# A helical minibinder against shrimp collectin-11

The target is collectin-11 isoform X1 from the shrimp genus Penaeus, and the sequence used here may represent just one domain of it.

Target sequence: MNSSRSNLLLFPFLLLIAFRLRRVQGSAETLIEEAMEELNVWLNSDASEKYRHLLSVECPPPYFRVMSECFYVHTNHHLSWTQARTFCQGMAGDLAQPRHLNALLAVVAEKYKSGPSHLWLGASDLETEGTFRWLSGDLVTSGWRENQPDDAEGDEDCLEMWTAKFPSLSDKQCHLNSAFICQCIEYLAIENT

The binder is a 63-residue miniprotein with three helices.

Starting sequence: MTRSDFRELIEALLDAEGGVAEEALRAVLEQLSDLEDEDESSEDVEESLAEAFFIVLQVLRSR

Predicted starting complex, target first:
């Protein structure tokens, strides 16, 4: 009962992890395994309840979860931006418009580190030359690589994530072929009320 | 513990070695610093903490 207050337990748990990592000069692998075990216990406790909505989304296969969203990386065929969008729509989704670009980058950069590193996202300057908008209509305001987007000389440009770089966003001519990230439009929460 | 304490703690947990995931984590920690004046219960603060937490898990699993 006293330990059910979620906001009081997050920081003591993180302090325990930091304490173990700072004081022990032994195997880093062992410390990471211990940290992961304690984090898993915390994730299943009442203390983590206020964060659980961000971790409770269950994605339909083949989608994987990043935060509360579901993504799929297609590496088997490289397609133009428009073709990639059509492919994602055939999977009941669209090209990815991540709410948490940095979290997506962290997952994809590791998960696909031996695969293609340039991936279409769901944004372009097709409506207004030189102005990049997500498919939702919102401006792409953050995450651009240095000196990106480049001067648009009348070419149609589309947004890609370059997973080997940070910041990761760059523009690329929409007709070029690339791997891509789909996002599921429909996904189920584990606790749907 | 404050959001600044959390940021400092996470930076101490991570090596200075530059991977894309670690740079992404630093960017989220800077975002948390920009929200320093907001209440801990605000949705922006909660989302930034959750994102930082998620990336920490990803970094730890990759090591």
């Amino acid at each position: 009962m006293n330990s059910s207050r979620s906001n009081l337990l997050l920081f003591p748990f993180l302090l325990l992890i930091a304490f173990r990592l700072r004081r022990v000069q032994g195997s880093a692998e062992t410390l990471i395994e211990e940290a992961m075990e304690e984090l898993n216990v915390w994730l299943n406790s009442d203390a983590s309840e206020k964060y659980r909505h961000l971790l409770s989304v269950e994605c339909p296969p083949p989608y994987f979860r990043v935060m509360s969203e579901c993504f799929y990386v297609h590496t088997n065929h490289h397609l133009s931006w428009t073709q990639a969008r059509t492919f994602c729509q055939g999977m009941a989704g669209d090209l990815a418009q991540p709410r948490h670009l940095n979290a997506l980058l962290a997952v994809v950069a590791e998960k696909y580190k031996s695969g293609p590193s340039h991936l279409w996202l769901g944004a372009s300057d097709l409506e207004t030359e030189g102005t990049f908008r997500w498919l939702s209509g919102d401006l792409v305001t953050s995450g651009w690589r240095e000196n990106q987007p480049d001067d648009a000389e009348g070419d149609e440009d589309c947004l890609e994530m370059w997973t080997a770089k940070f910041p990761s966003l760059s523009d690329k001519q929409c007709h070029l072929n690339s791997a891509f990230i789909c996002q599921c439009i429909e996904y189920l929460a584990i606790e749907n009320t | 513990m404050t959001r600044s304490d959390f940021r400092e703690l996470i930076e101490a947990l991570l090596d200075a070695e530059g991977g894309v995931a670690e740079e992404a984590l630093r960017a989220v920690l800077e975002q948390l610093s920009d929200l320093e004046d907001e209440d801990e219960s605000s949705e922006d603060v909660e989302e930034s903490l959750a994102e930082a937490f998620f990336i920490v898990l990803q970094v730890l699993r990759s090591r």

Every structure and outcome described here comes from computation, and none has been measured.

The site spans two target helices and their neighboring loops. In the starting model, binder helix 3 lies against target I32, M36, L39 and W42 from one helix and target N102, A103, A106 and V107 from the other. It also reaches target V66 and M67 and a polar edge at target R99 and H100. Binder helix 2 covers target L105 and the loop bearing K165 and F166.

Each mutant is made from, and compared with, the best design so far, called the template.

## Helix 2 and the target surface from R99 to A106

The mutant A24->H/S62->Y ranks about level with the starting design, which remains the template. Binder A24, in helix 2, touches target N102 and F166. In a shifted pose, histidine keeps F166 and trades N102 for target L105 and A106, while tyrosine at binder position 62 meets target E110 just as serine does. Binder E47 gains a hydrogen bond to target H100, but binder V20 loses target L105, A109 and A164, so gains and losses may cancel.

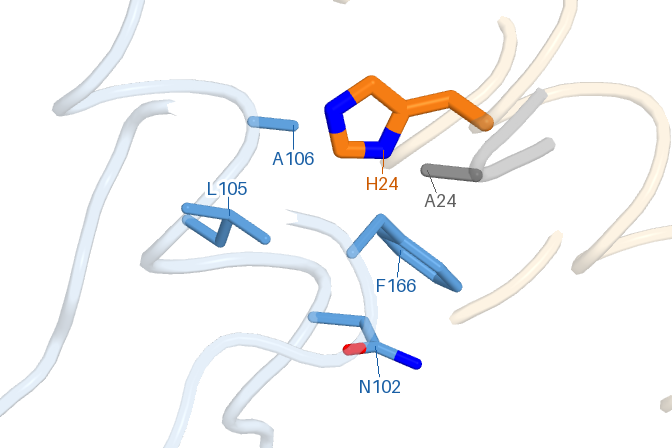
A24->H near target N102, L105, A106 and F166, with the old binder laid onto the new pose, the old side chain gray, the new one orange and target residues blue. Throughout, dashed lines are the polar contacts of just the one model drawn; the description keeps to bonds found in a majority of the models.

With A24->R/L57->V, the predicted effect is negative. In the template, binder A24 sits against target N102 and F166, and binder L57, in helix 3, against target M36 and L39. The mutant cannot be placed reliably, so its contacts are unknown. A long, charged arginine may suit the surface around target F166 poorly, but its effect cannot be separated from that of the valine.

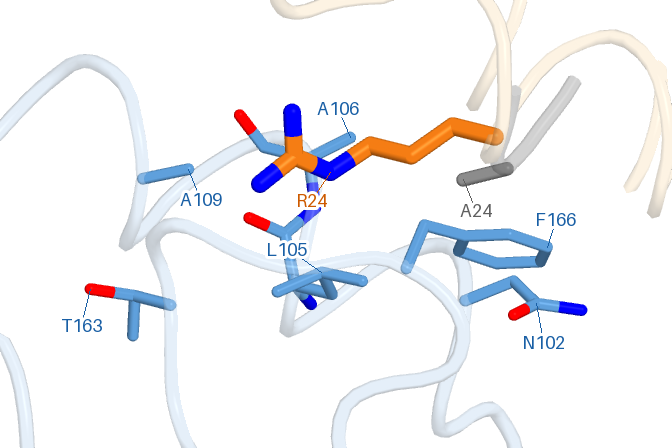
A24->R, with the mutant laid onto the template's pose, near target N102, L105, A106 and F166.

E46->P/I55->L, a pair of mutations in helix 3, also ranks lower. Binder E46 only grazes target K50, Y51 and L54, whereas binder I55 rests on target N102, A103 and A106. No dependable pose emerges for the mutant. Proline lacks the amide hydrogen used in helical hydrogen bonding and may distort the helix, and leucine may fit differently from the β-branched isoleucine.

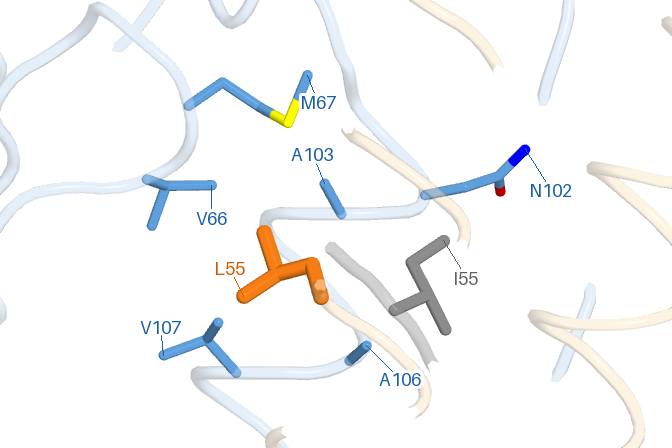
I55->L, with the mutant laid onto the template's pose, near target N102, A103, A106 and V107.

Predicted affinity rises sharply with A24->I/E47->D, and this mutant becomes the template. Binder I24 contacts target L105, A106 and F166, where alanine reaches N102 and F166. In helix 3, the shorter D47 exchanges glutamate's salt bridge to target R99 for a hydrogen bond and close packing with target H100. The pose shifts, and binder A21, V28 and E51 lose their respective packing against target A106, N102 and A103.

Histidine at position 24 reaches the same target residues without a net benefit, which suggests that an aliphatic side chain better matches this nonpolar patch. The aspartate arrives at the same time, however, and may share the credit.

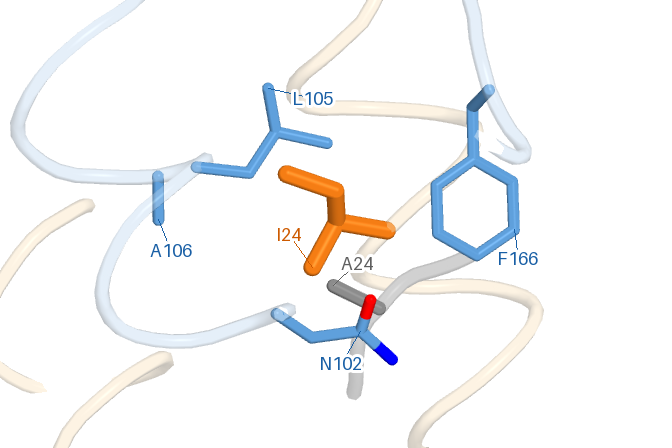
A24->I beside target N102, L105, A106 and F166.

## The binder's N-terminus and the target surface from A28 to Y51

D5->E/E46->L is predicted to bind better, and both mutations are carried forward. Binder position 5, in helix 1, stays peripheral, brushing target I17 before and target P12 after. Binder E46 has no lasting contact in the template, but leucine settles against target K50 and Y51 as the pose adjusts. Nonpolar contact with a tyrosine ring and a lysine's methylene groups is a plausible source of the gain, although neither mutation is tested alone.

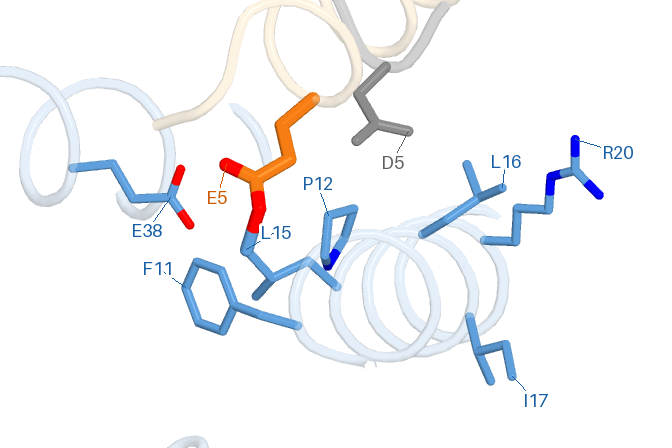
D5->E near target F11, P12, L15 and I17.

The modelled interface improves with V20->L/F53->V/L57->D, which takes over as the template. Binder L20, in helix 2, keeps valine's contacts with target L105 and K165 and reaches F166 in place of A164. Helix 3 changes partners: binder position 53 moves from target W42 to M36, and position 57 from target L39 to I32. Binder M1 now lies against target L31 and A35, with a backbone hydrogen bond to target E38, while binder E51 loses its hydrogen bond to the backbone of target A103.

Aspartate is no obvious partner for an isoleucine, so the benefit may come from the rearranged pose as a whole.

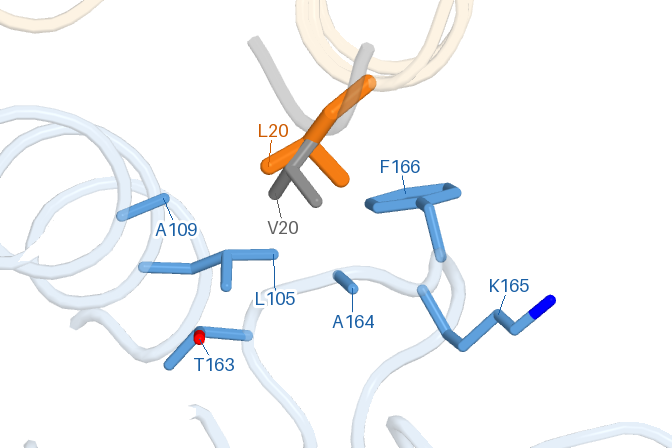
V20->L beside target L105, A164, K165 and F166.

## Along helix 3 and its neighbors

A27->S/I55->V ranks lower than this template. Binder position 27, in helix 2, touches target F166 as either alanine or serine. Valine at binder position 55 keeps target A103 but loses N102. The pose also moves: binder M1 leaves target L31 and A35 and gives up its hydrogen bond, resting instead on target E38 and W42, and binder L9 gains target A35. A hydroxyl beside an aromatic ring and a smaller side chain at 55 could each weaken nonpolar packing.

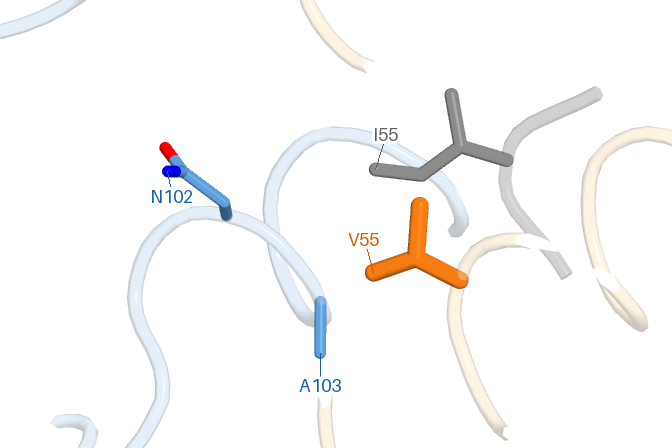
I55->V beside target N102 and A103.

S48->A/L49->V leaves predicted affinity essentially unchanged, and the template stays. Neither of these helix 3 positions holds a persistent contact with the target, before or after mutation. Their lack of involvement in the interface probably explains why modest changes are tolerated.

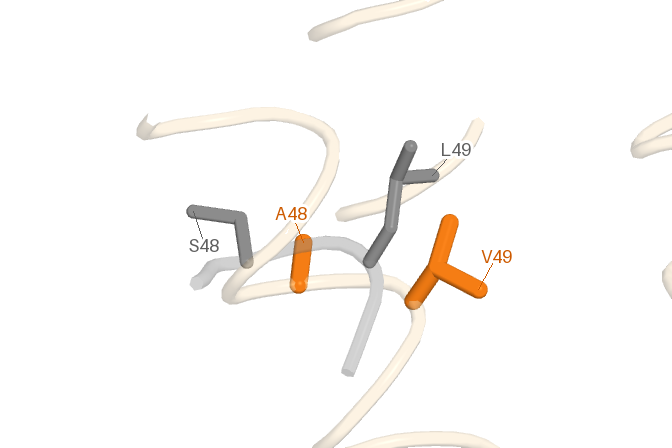
S48->A/L49->V, with no target residue close enough to be drawn.

For E23->I/L46->F, predicted affinity falls steeply. In the template, binder E23 in helix 2 leans on target F166, and binder L46 has by now come to rest on target W42. The mutant has no trustworthy pose. Phenylalanine may be too bulky beside the tryptophan, or isoleucine may be a poor substitute for glutamate, which can lay its methylenes on a ring while keeping its charge in water.

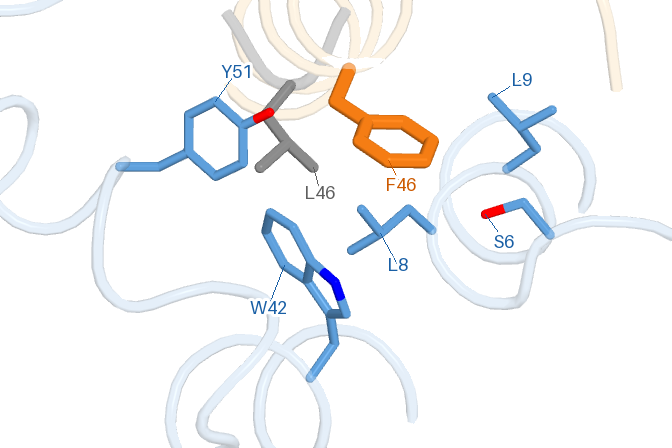
L46->F near target W42 and Y51, with target S6, L8 and L9.

The modelled interface deteriorates with D57->Y/Q58->I. Tyrosine at binder position 57 contacts target M36 instead of I32, while isoleucine at 58 retains glutamine's partners, target A106 and V107. As the pose shifts, binder M1 loses target L31 and A35, and binder L9 loses target A28. Although both new side chains are more hydrophobic, their shapes may fit this arrangement of helices less well.

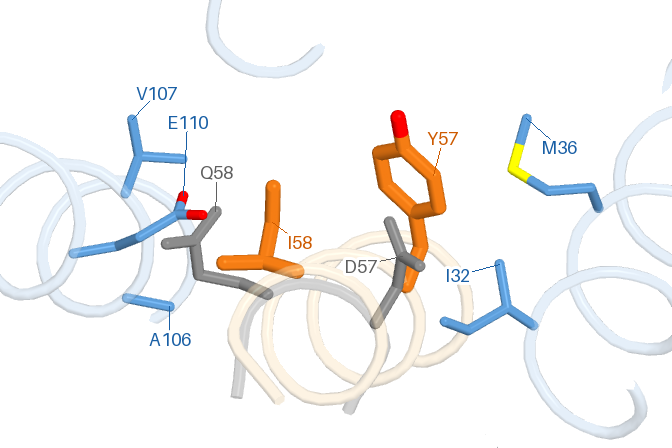
D57->Y/Q58->I near target I32, M36, A106, V107 and E110.

L13->A/F54->M/L60->R is predicted to bind far worse. Binder F54 occupies a hydrophobic patch formed by target V66, M67, A103 and V107, and binder L60 covers target A28 and I32. Binder L13, in helix 1, has no stable target contact but might support the binder's own fold. With no reliable model of the mutant complex, the lost aromatic ring, the charge introduced at a nonpolar contact and a loosened fold all remain possible causes.

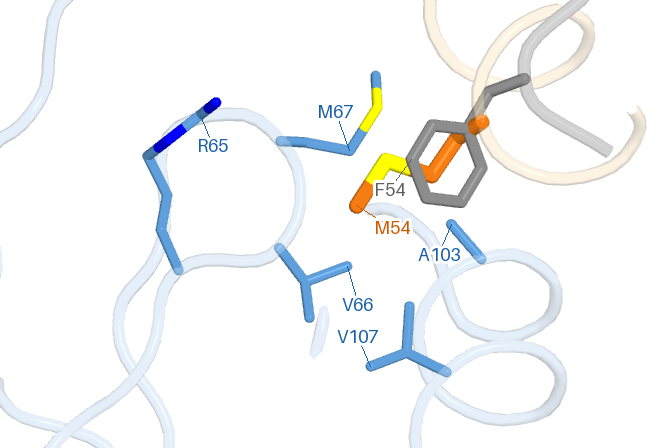
F54->M beside target R65, V66, M67, A103 and V107.

## Around target F166

The predicted effect of L13->S/E23->N is strongly negative. Of the two original binder residues, only E23 steadily touches the target, at F166, and the mutant's position on the target is uncertain. Asparagine is shorter than glutamate and uncharged, so it may not reproduce that contact. Alternatively, a small polar residue at 13 may destabilize the binder itself.

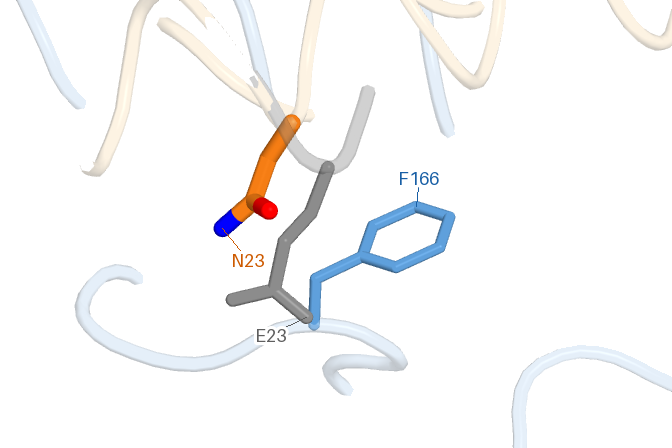
E23->N, with the mutant laid onto the template's pose, beside target F166.

L20->V/I24->F ranks far lower than the template. Returning binder position 20 to valine forfeits its contacts with target L105, K165 and F166, while binder F24 touches the same target L105, A106 and F166 as isoleucine. In the altered pose, binder A50 gains target Y51, but binder M1 loses target L31, A35 and E38. Since V20 does reach the target in earlier templates, the bulky ring at 24 may be holding it away here.

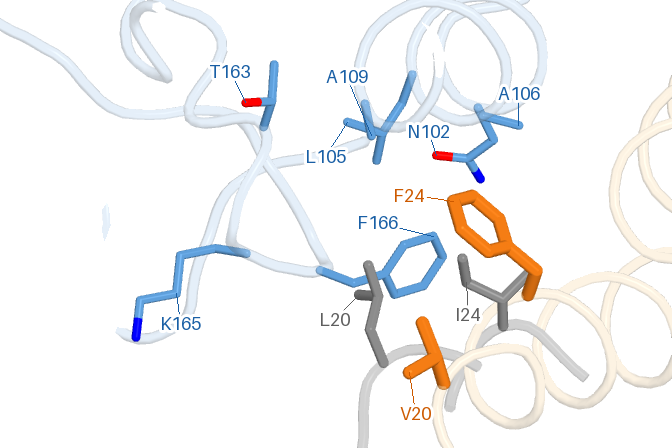
L20->V/I24->F near target L105, A106, K165 and F166.

With E23->R/L60->W, the modelled interface deteriorates severely. The mutations replace binder E23, which contacts target F166, and binder L60, which contacts target A28 and I32, and no credible pose results. Reversing the charge near target K165 may be unfavorable, and tryptophan may be too large for leucine's place. Every replacement of E23 accompanies a large decline, though always alongside another mutation.

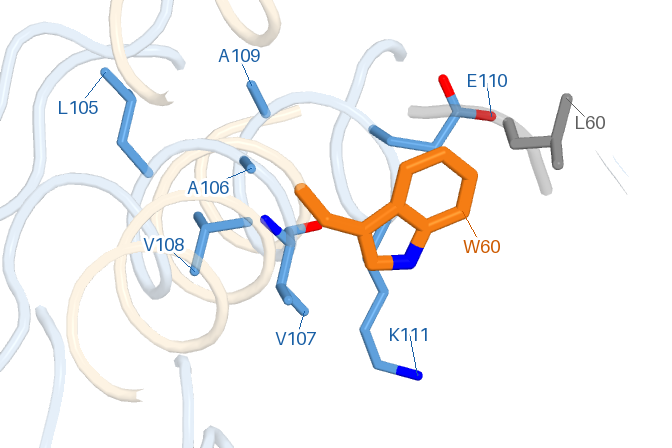
L60->W, with the mutant laid onto the template's pose, near target L105 through K111.

E5->N/L20->I/D44->Q is predicted to bind about as well as the template and is not adopted. Binder I20 keeps target K165 and F166 but loses L105. Binder N5 skims target L15, where E5 has no regular partner, and binder position 44 in helix 3 stays out of steady contact. The pose shifts so that binder F54 gains target L55, while binder M1 loses target L31 and A35 and binder L9 loses target A28. These N-terminal contacts can apparently go at little net cost, so their loss alone is a weak explanation for the earlier declines.

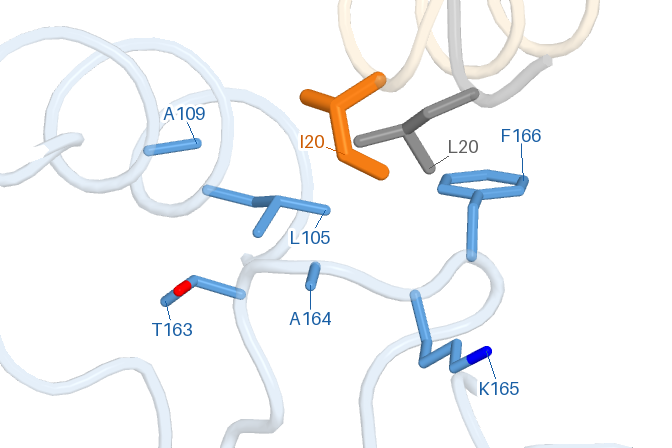
L20->I near target L105, A164, K165 and F166.

## The interface as a whole

The best design is the template established by V20->L/F53->V/L57->D. In full it carries D5->E/V20->L/A24->I/E46->L/E47->D/F53->V/L57->D. It ranks far higher than the starting design, and its interface is predicted with confidence.

Final sequence: MTRSEFRELIEALLDAEGGLAEEILRAVLEQLSDLEDEDESSEDVLDSLAEAVFIVDQVLRSR

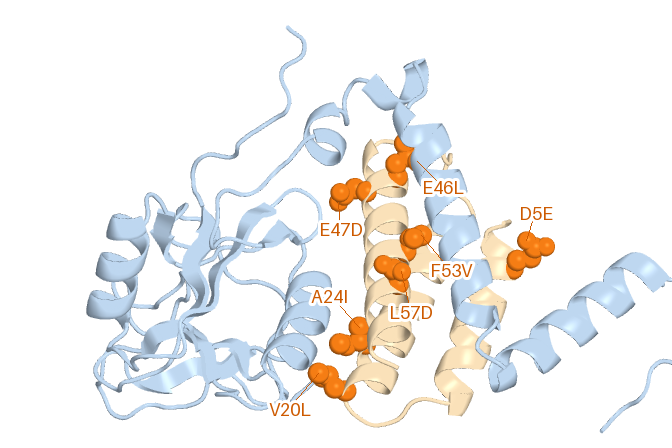
The final complex, with the target pale blue, the binder pale orange and the side chains that differ from the start shown as orange spheres.

On binder helix 2, the predictions favor medium-sized aliphatic side chains facing target L105, A106 and F166: isoleucine at 24 and leucine at 20, where isoleucine also seems tolerated. Binder E23 and A27 complete the contact around target F166.

On helix 3, they favor keeping binder F54 against target V66, M67, A103 and V107, flanked by binder I55 and Q58. Binder L46, V53 and L60 offer moderate nonpolar side chains to target W42, M36 and I32, respectively. Binder D47 serves the polar edge, where the final model shows both a salt bridge to target R99 and a hydrogen bond to target H100. Binder D57 also belongs to the favored combination, though its contact does not explain why.

The predictions disfavor mutants that replace binder E23, I55 or L60, shrink L13, put proline in helix 3, place arginine at 24, or add aromatic bulk at 24, 46 or 57. Because the mutations always come in groups, each of these preferences is an inference. Together they suggest that this target is best matched by nonpolar side chains of fitting size, with an acidic residue at its polar edge.